Client: The target is bacterial 7,8-dihydroneopterin aldolase.

Target sequence: MGDNASSDTILIEGITFHAYHGASDEEQAVGHRYSVDVVLEYDIRAAAQSDDLSQTINYSAVAKRVLAVGTENRFRLIETLAEHIAADILQSFPVSAVEVTVRKLLPPMKVPAQAAGVRIRRERQKG

Starting binder: NNEKVDREKLARAALEIRRIFKQTDGEFRALTKRIEAMSEAKRVKLLKYLDKELKIDRKILYGE

Folding the sequences together gives this model.
């Protein structure tokens, strides 16, 4: 009664890397700094009760996969990057949903904004 | 002196990209290697992009 009501999440924030996504050849040649936040929807109660590392999500492994997707691809859009990160996490880890925030850090001399970004949430599909 | 100015400009550009985007040592070395592999035409386009699109200070890029 209420085990389906878990709202537990695991946070991996500030996964940062330089990468070469962009719509033009020059943007892709120079690249940008990216920062990715990941929120994993996962019931942590069993791990907390047993104090057993094997019953939770390895946050270092998640961060390494995000870094790999972010640095080993060259997309035009950060929307596409976010989708690929979300899909990779859902395929690789037993989480029920993932929220991915991708921020492309902007040169401070160009615009009065720190970053432009997207945030998506994707749920595990049955099957 | 004038043929070598592009190398100095490219070195300043790489350092400014590192500073702006807070690159690690590994990321900076990768950028430097990429720039070194560029044709002269691509290097000119790169400097123009940094100046005109990213608005990096011309004094930094071109020196004074």
């Amino acid at each position: 009664m209420g085990d389906n009501a878990s709202s537990d999440t695991i946070l991996i924030e500030g996964i940062t890397f330089h990468a070469y996504h962009g719509a033009s050849d020059e943007e892709q040649a120079v690249g940008h700094r990216y920062s990715v936040d990941v929120v994993l929807e996962y019931d942590i109660r069993a791990a907390a009760q047993s104090d057993d590392l094997s019953q939770t999500i390895n946050y270092s492994a998640v961060a390494k996969r995000v870094l790999a997707v972010g640095t080993e691809n060259r997309f035009r859009l950060i929307e596409t990057l976010a989708e690929h990160i979300a899909a990779d996490i859902l395929q690789s880890f037993p989480v029920s949903a993932v929220e991915v925030t991708v921020r492309k850090l902007l040169p401070p001399m160009k615009v009065p904004a720190q970053a432009a970004g997207v945030r998506i949430r994707r749920e595990r599909q049955k099957g | 002196n004038n043929e070598k100015v592009d190398r100095e400009k490219l070195a300043r550009a790489a350092l400014e990209i590192r500073r702006i985007f807070k690159q690690t040592d590994g990321e900076f070395r990768a950028l430097t290697k990429r720039i070194e592999a560029m044709s002269e035409a691509k290097r000119v386009k790169l400097l123009k992009y940094l100046d005109k699109e990213l608005k990096i200070d011309r004094k930094i890029l071109y020196g004074e």

Consultant: All structures and binding outcomes here are computed rather than measured.

Client: What is the expected binding outcome of M38W+L50K relative to the starting binder?

Consultant: Likely impaired. Binder Met38, in a loop, only grazes target Ala29, while Leu50 in helix 3 rests against target Val30. The candidate has no reliable placement. A charge beside valine may be unfavorable, but the bulky tryptophan could also be responsible. The start remains the working design.

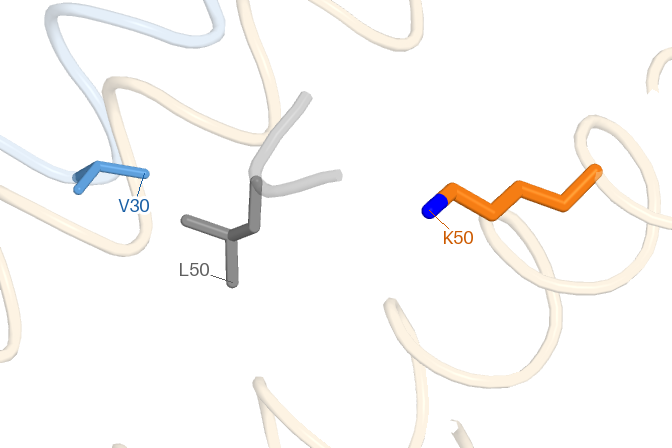
L50K near target Val30, with the designs overlaid, the old side chain gray, the new one orange and the target blue. These views use one predicted model apiece and draw its polar contacts as dashes; the text goes by what most predictions agree on, which may be fewer bonds.

Client: Is the E53Q candidate predicted to bind more tightly than the working design?

Consultant: Yes, more tightly in the prediction. In binder helix 3, Glu53 hardly reaches target Lys110, whereas Gln53 hydrogen-bonds to target His32. An amide can donate hydrogen bonds as well as accept them, which may help. The binder also shifts, its Phe21 leaving target Pro107 and meeting Leu106. E53Q is carried forward.

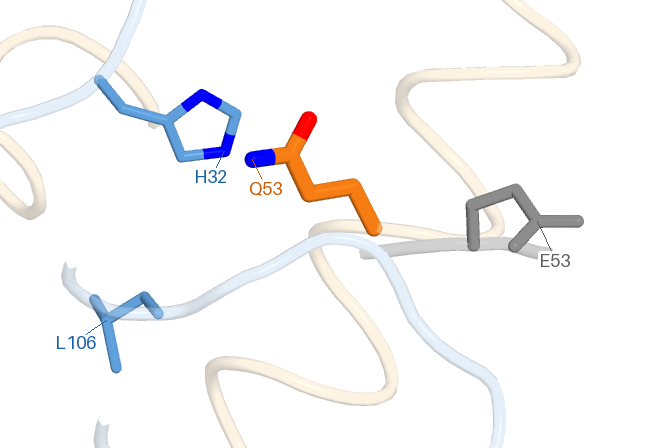
E53Q with target His32 and Leu106, the designs overlaid.

Client: Quick check on K45Y+K59V: gain, loss, or wash?

Consultant: A large predicted loss. In binder helix 3, Lys45 forms a salt bridge with target Glu26, and Lys59 lies against target Pro112. With both replaced, no dependable binding arrangement emerges. Tyrosine cannot supply the charge pairing, though neither substitution can be blamed alone.

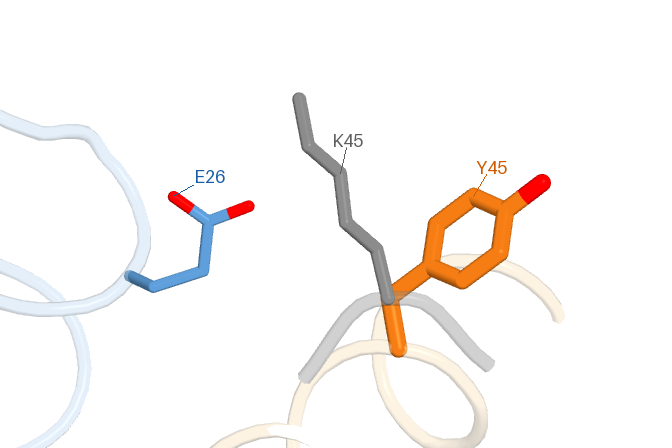
K45Y beside target Glu26.

Client: How is L50A+D57S expected to compare with the working design?

Consultant: Binding is likely impaired. Binder Leu50 and Asp57, both in helix 3, touch target Val30 and Leu106 respectively. Shorter side chains may leave those surfaces uncovered, but the candidate's placement is uncertain and the two effects cannot be separated.

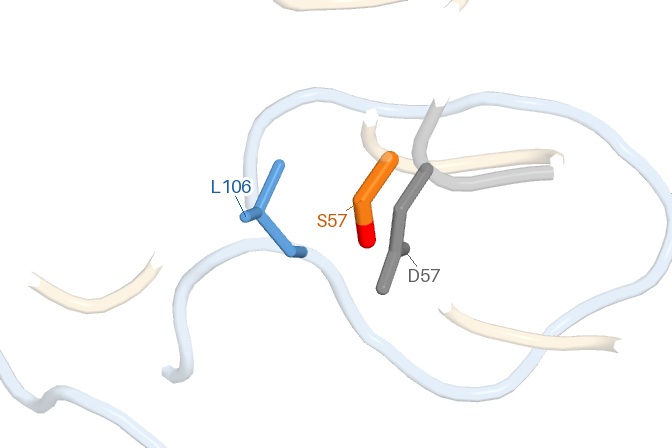
D57S beside target Leu106.

Client: Does F21H+L31Y tighten predicted binding?

Consultant: Yes, it is modelled as tighter. In binder helix 2, Leu31 only skims target Ala29 and Val30. Tyr31 sets its ring against target His18, Tyr20 and Val30 and hydrogen-bonds to the Val30 backbone. In binder helix 1, His21 gives up much of phenylalanine's broad packing but keeps target His32 and makes a backbone hydrogen bond to Arg33. Rings with polar groups seem to suit this patch, though the credit cannot be divided here. Both substitutions join the working design.

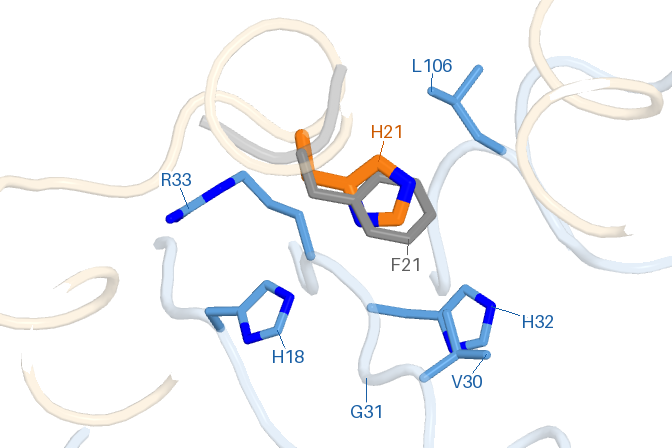
F21H among target His18, Val30, His32, Arg33 and Leu106.

Client: Is Y49N a gain, a loss, or a wash?

Consultant: A large computed loss. Binder Tyr49 in helix 3 leans on target Glu26 and Ala29, and the asparagine candidate cannot be placed with confidence. This particular design may depend on the ring's support.

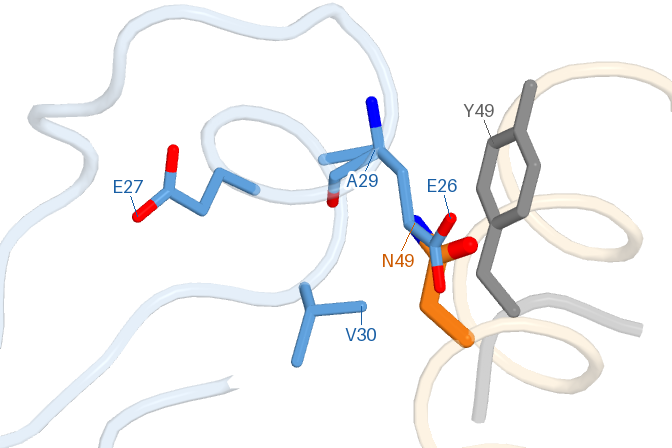
Y49N near target Glu26, Glu27, Ala29 and Val30, the designs overlaid.

Client: What is the binding forecast for A14V?

Consultant: Likely improved. Neither alanine nor valine at this position in binder helix 1 touches the target consistently, so contacts do not explain the result. The larger side chain might improve the binder's internal packing. A14V is kept.

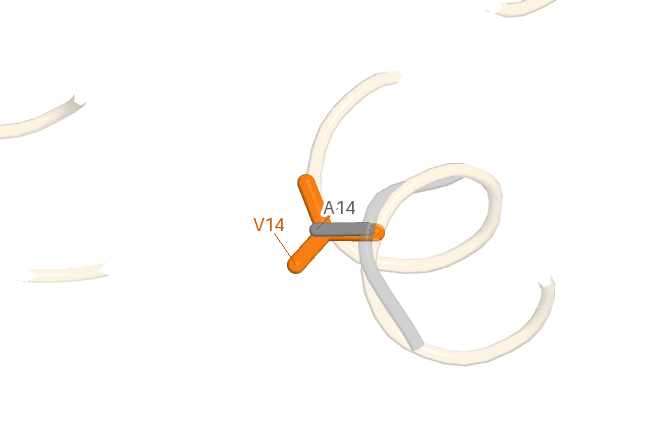
A14V, with no target residue close enough to draw.

Client: With A14V in place, is Y49N predicted to bind more tightly than the working design?

Consultant: No, it is expected to bind about as tightly. Binder Asn49 keeps target Glu26 but loses Ala29, and the salt bridge to Glu26 passes from binder Lys52 to Lys45. The same substitution is very costly without Val14, so its effect depends on the rest of the binder. The working design retains Tyr49.

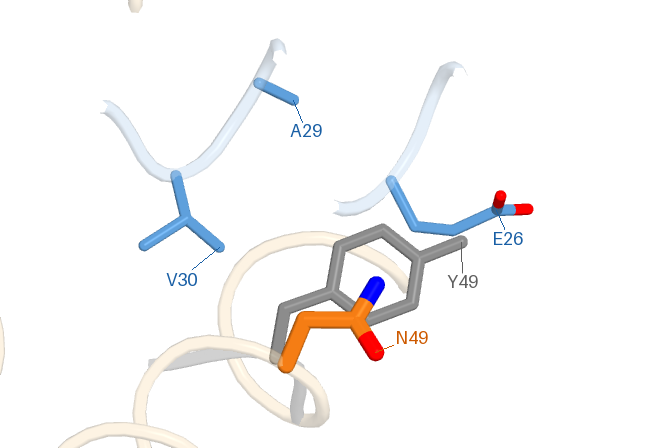
Y49N near target Glu26, Ala29 and Val30.

Client: Gain, loss, or wash for Y49A+I60Q?

Consultant: A predicted loss. Binder Ala49 keeps target Glu26 but not Ala29. Further along helix 3, binder Ile60 nestles against target Leu106, Pro112, Ala113 and Gln114. Gln60 covers less of that patch, while hydrogen-bonding to the target backbone at Pro107 and Ala113. Those bonds may not repay the lost packing, but either substitution could carry the cost.

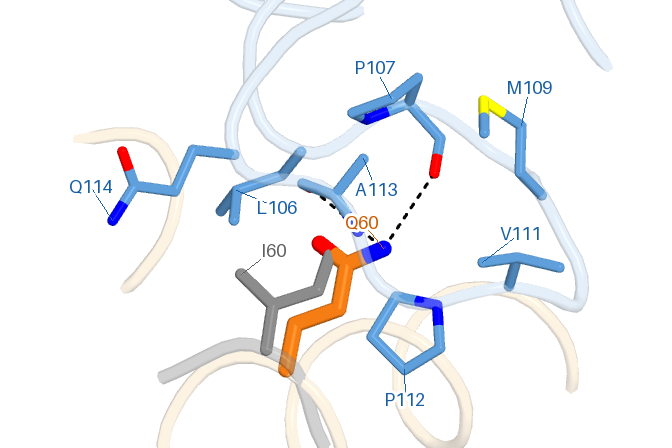
I60Q among target Leu106, Pro107, Pro112, Ala113 and Gln114.

Client: What binding outcome is expected for Q23W+R34Y?

Consultant: Likely impaired. In the binder's loop, Trp23 touches and hydrogen-bonds to target His18, as Gln23 does. In binder helix 2, Arg34 contacts target Tyr20 and Ala29 and bonds to the backbone of Gln28 and Ala29. Tyr34 loses the Gln28 bond and Ala29 packing, perhaps because one hydroxyl cannot replace arginine's several donors. Binder His21 also loses its bond to target His18 and its His32 contact, so the cause is unresolved.

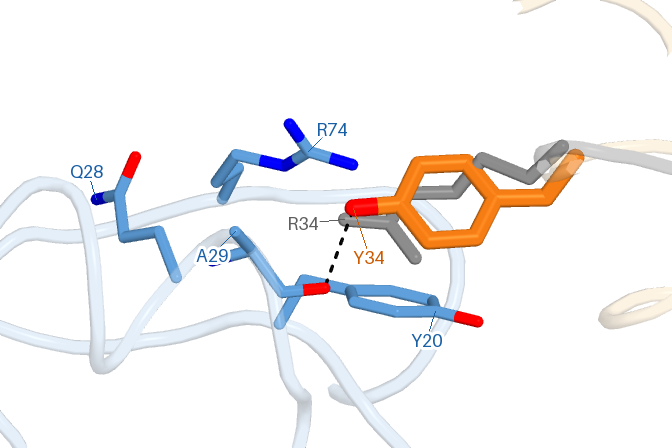
R34Y with target Tyr20, Gln28, Ala29 and Arg74.

Client: Does E27D bind more tightly in the predictions?

Consultant: No, its predicted binding is far weaker. Binder Glu27 in helix 2 lies against target His18, hydrogen-bonds to its backbone and forms a salt bridge with target Arg33. The candidate finds no convincing fit. Aspartate keeps the charge but is one carbon shorter, suggesting that reach matters here.

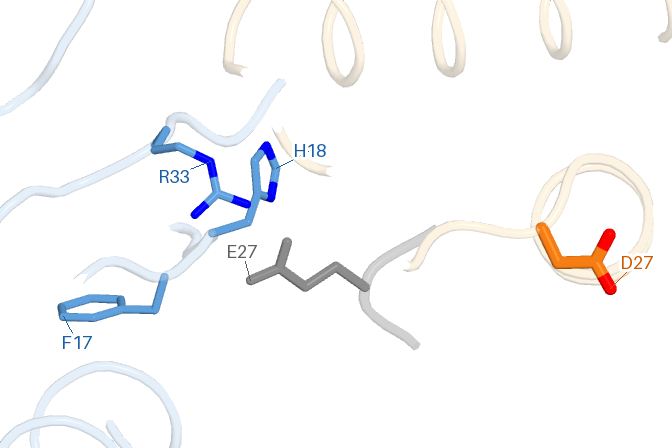
E27D near target Phe17, His18 and Arg33, the designs overlaid.

Client: Quick check on L46Y: gain, loss, or wash?

Consultant: A large modelled loss. Binder Leu46 in helix 3 sits against target Ala29, and with tyrosine the complex is poorly defined. There may be too little room for a long, rigid ring.

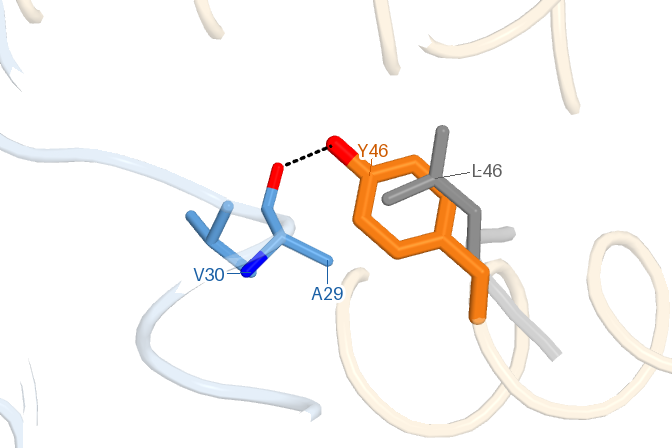
L46Y beside target Ala29 and Val30.

Client: How is H21F+Q23E expected to fare?

Consultant: Binding is likely much impaired. Binder His21 and Gln23 both hydrogen-bond to target His18. Phenylalanine has no polar side-chain group, and glutamate replaces a neutral amide with a charge. Either could upset that bonding, but there is no trustworthy placement to inspect.

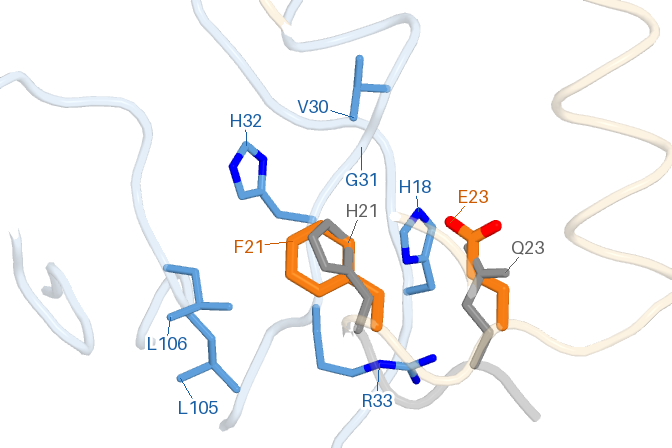
H21F+Q23E near target His18, His32, Arg33 and Leu106.

Client: Is H21F alone predicted to bind more tightly than the working design?

Consultant: No, it is computed to bind far less tightly. Binder Phe21 spreads across target His18, His32, Arg33 and Leu106 and keeps the backbone bond to Arg33, but the His18 hydrogen bond disappears. Binder Arg34 also loses its bonds to the target backbone. This isolates histidine's value in the working design and suggests that its polar bonding outweighs broader packing.

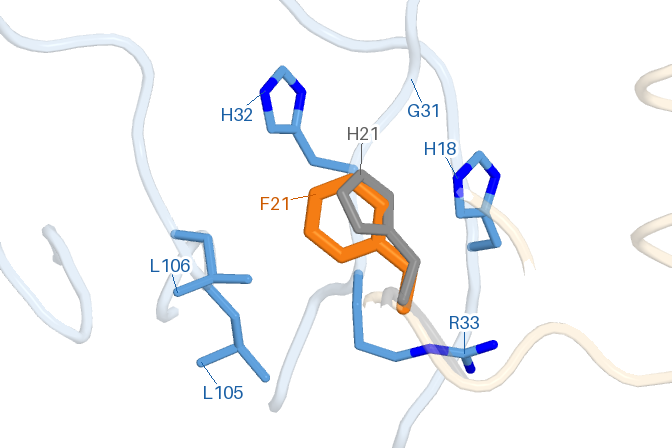
H21F among target His18, His32, Arg33 and Leu106.

Client: Would I60R be a gain, a loss, or a wash?

Consultant: A large predicted loss. Binder Arg60 bonds to the target backbone at Pro107 and Ala113 but gives up isoleucine's contact with Pro112 and Gln114. The salt bridge from binder Lys52 to target Glu26 also goes. A long, charged side chain appears ill suited to this largely nonpolar patch.

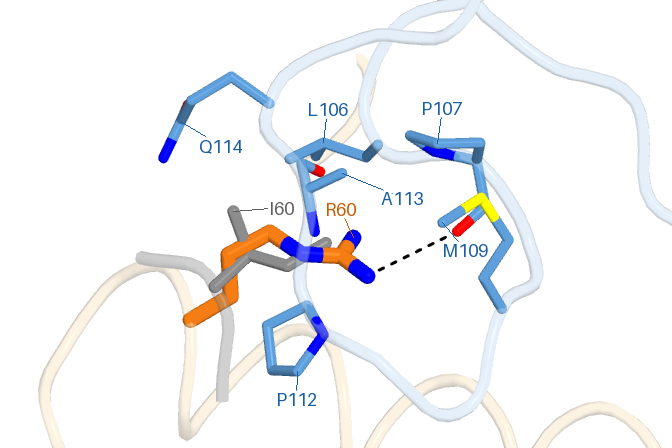
I60R with target Leu106, Pro107, Pro112, Ala113 and Gln114.

Client: What is the expected binding outcome of Y49H?

Consultant: Likely comparable to the working design. Binder His49 still meets target Glu26 but not Ala29, and binder Arg34 loses its bond to target Gln28. Those contacts seem dispensable here, but with no gain, Tyr49 stays.

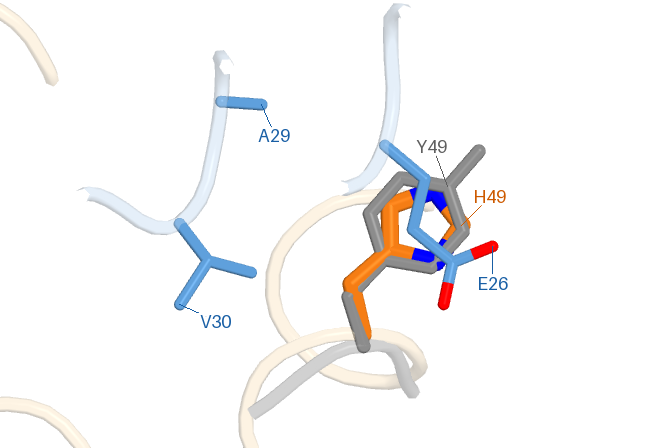
Y49H near target Glu26, Ala29 and Val30.

Client: Does Y49F tighten the modelled binding?

Consultant: No, it is predicted to be about the same. Binder Phe49 lacks tyrosine's hydroxyl and likewise keeps target Glu26 while losing Ala29. The hydroxyl apparently adds little. The working design is unchanged.

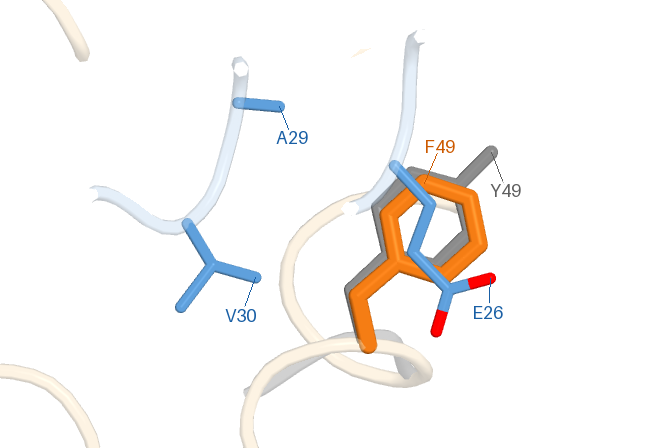
Y49F near target Glu26, Ala29 and Val30.

Client: Gain, loss, or wash for I60L?

Consultant: A computed loss. Binder Leu60 keeps target Pro112, Ala113 and Gln114 but no longer reaches Leu106, and binder Arg34 loses its bonds to the target backbone. Leucine and isoleucine are the same size but branch differently, so shape probably matters as well as hydrophobicity.

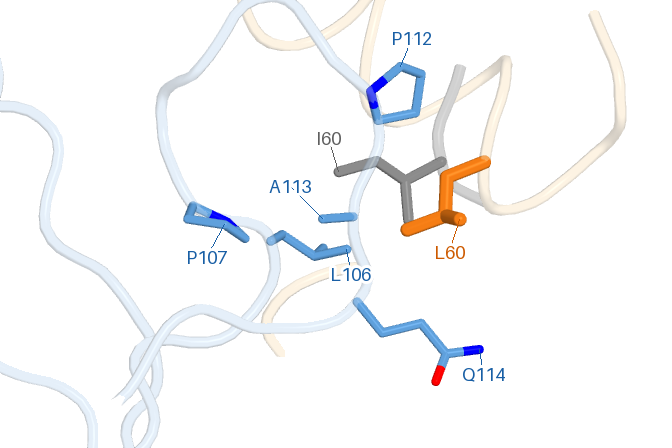
I60L among target Leu106, Pro112, Ala113 and Gln114.

Client: What is the binding forecast for D57V?

Consultant: Likely impaired. Binder Val57 touches target Leu106 just as Asp57 does. However, binder Gln53 loses a hydrogen bond to the Leu106 backbone, and binder Lys59 leaves target Pro112, which may outweigh new packing elsewhere. A nonpolar neighbor does not guarantee that a nonpolar substitution helps.

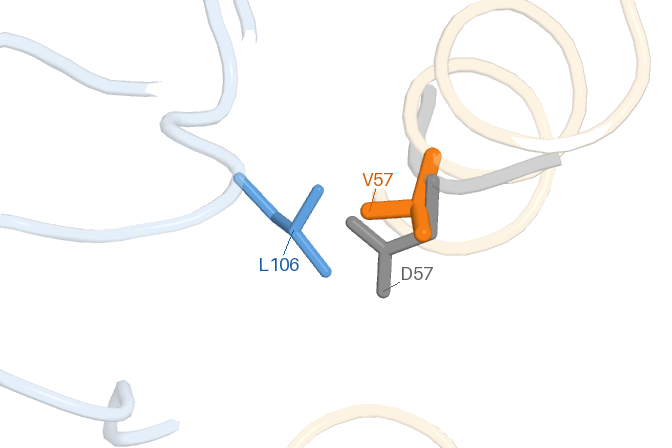
D57V beside target Leu106.

Client: Which design comes out best overall?

Consultant: The one carrying A14V+F21H+L31Y+E53Q. It is predicted to bind far better than the start, with a confidently modelled interface.

Its sequence is: NNEKVDREKLARAVLEIRRIHKQTDGEFRAYTKRIEAMSEAKRVKLLKYLDKQLKIDRKILYGE

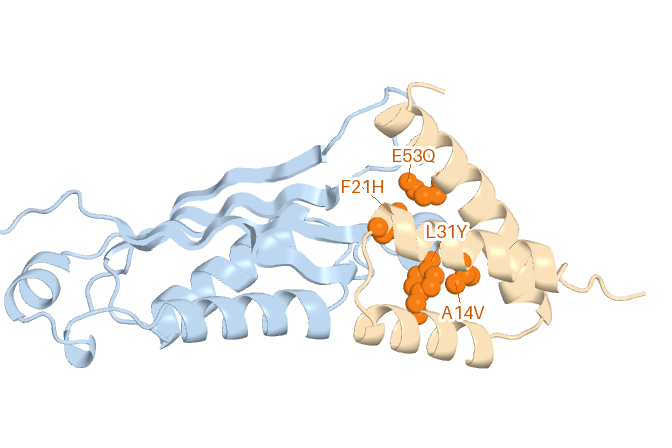
The final complex, with the target pale blue, the binder pale orange and side chains that differ from the start as orange spheres.

Client: What does this target want from a binder?

Consultant: Around target His18, His32 and Arg33, the predictions favor well-placed polar groups: binder His21, neutral amides at 23 and 53, and glutamate's full reach at 27. Along target Tyr20 and Gln28 to Val30, they favor side chains that both pack and bond to the backbone, as binder Tyr31 and Arg34 do.

For nonpolar contact, they favor binder leucines at 46 and 50 against target Ala29 and Val30, and isoleucine at 60 against target Leu106 and Pro112 to Gln114. Binder Val14 helps without a steady contact, and with it present, position 49 tolerates asparagine, histidine or phenylalanine.

In the binder, the predictions argue against restoring phenylalanine at 21, shortening Glu27, putting tyrosine at 46 or valine at 57, and replacing Ile60 with arginine or even leucine.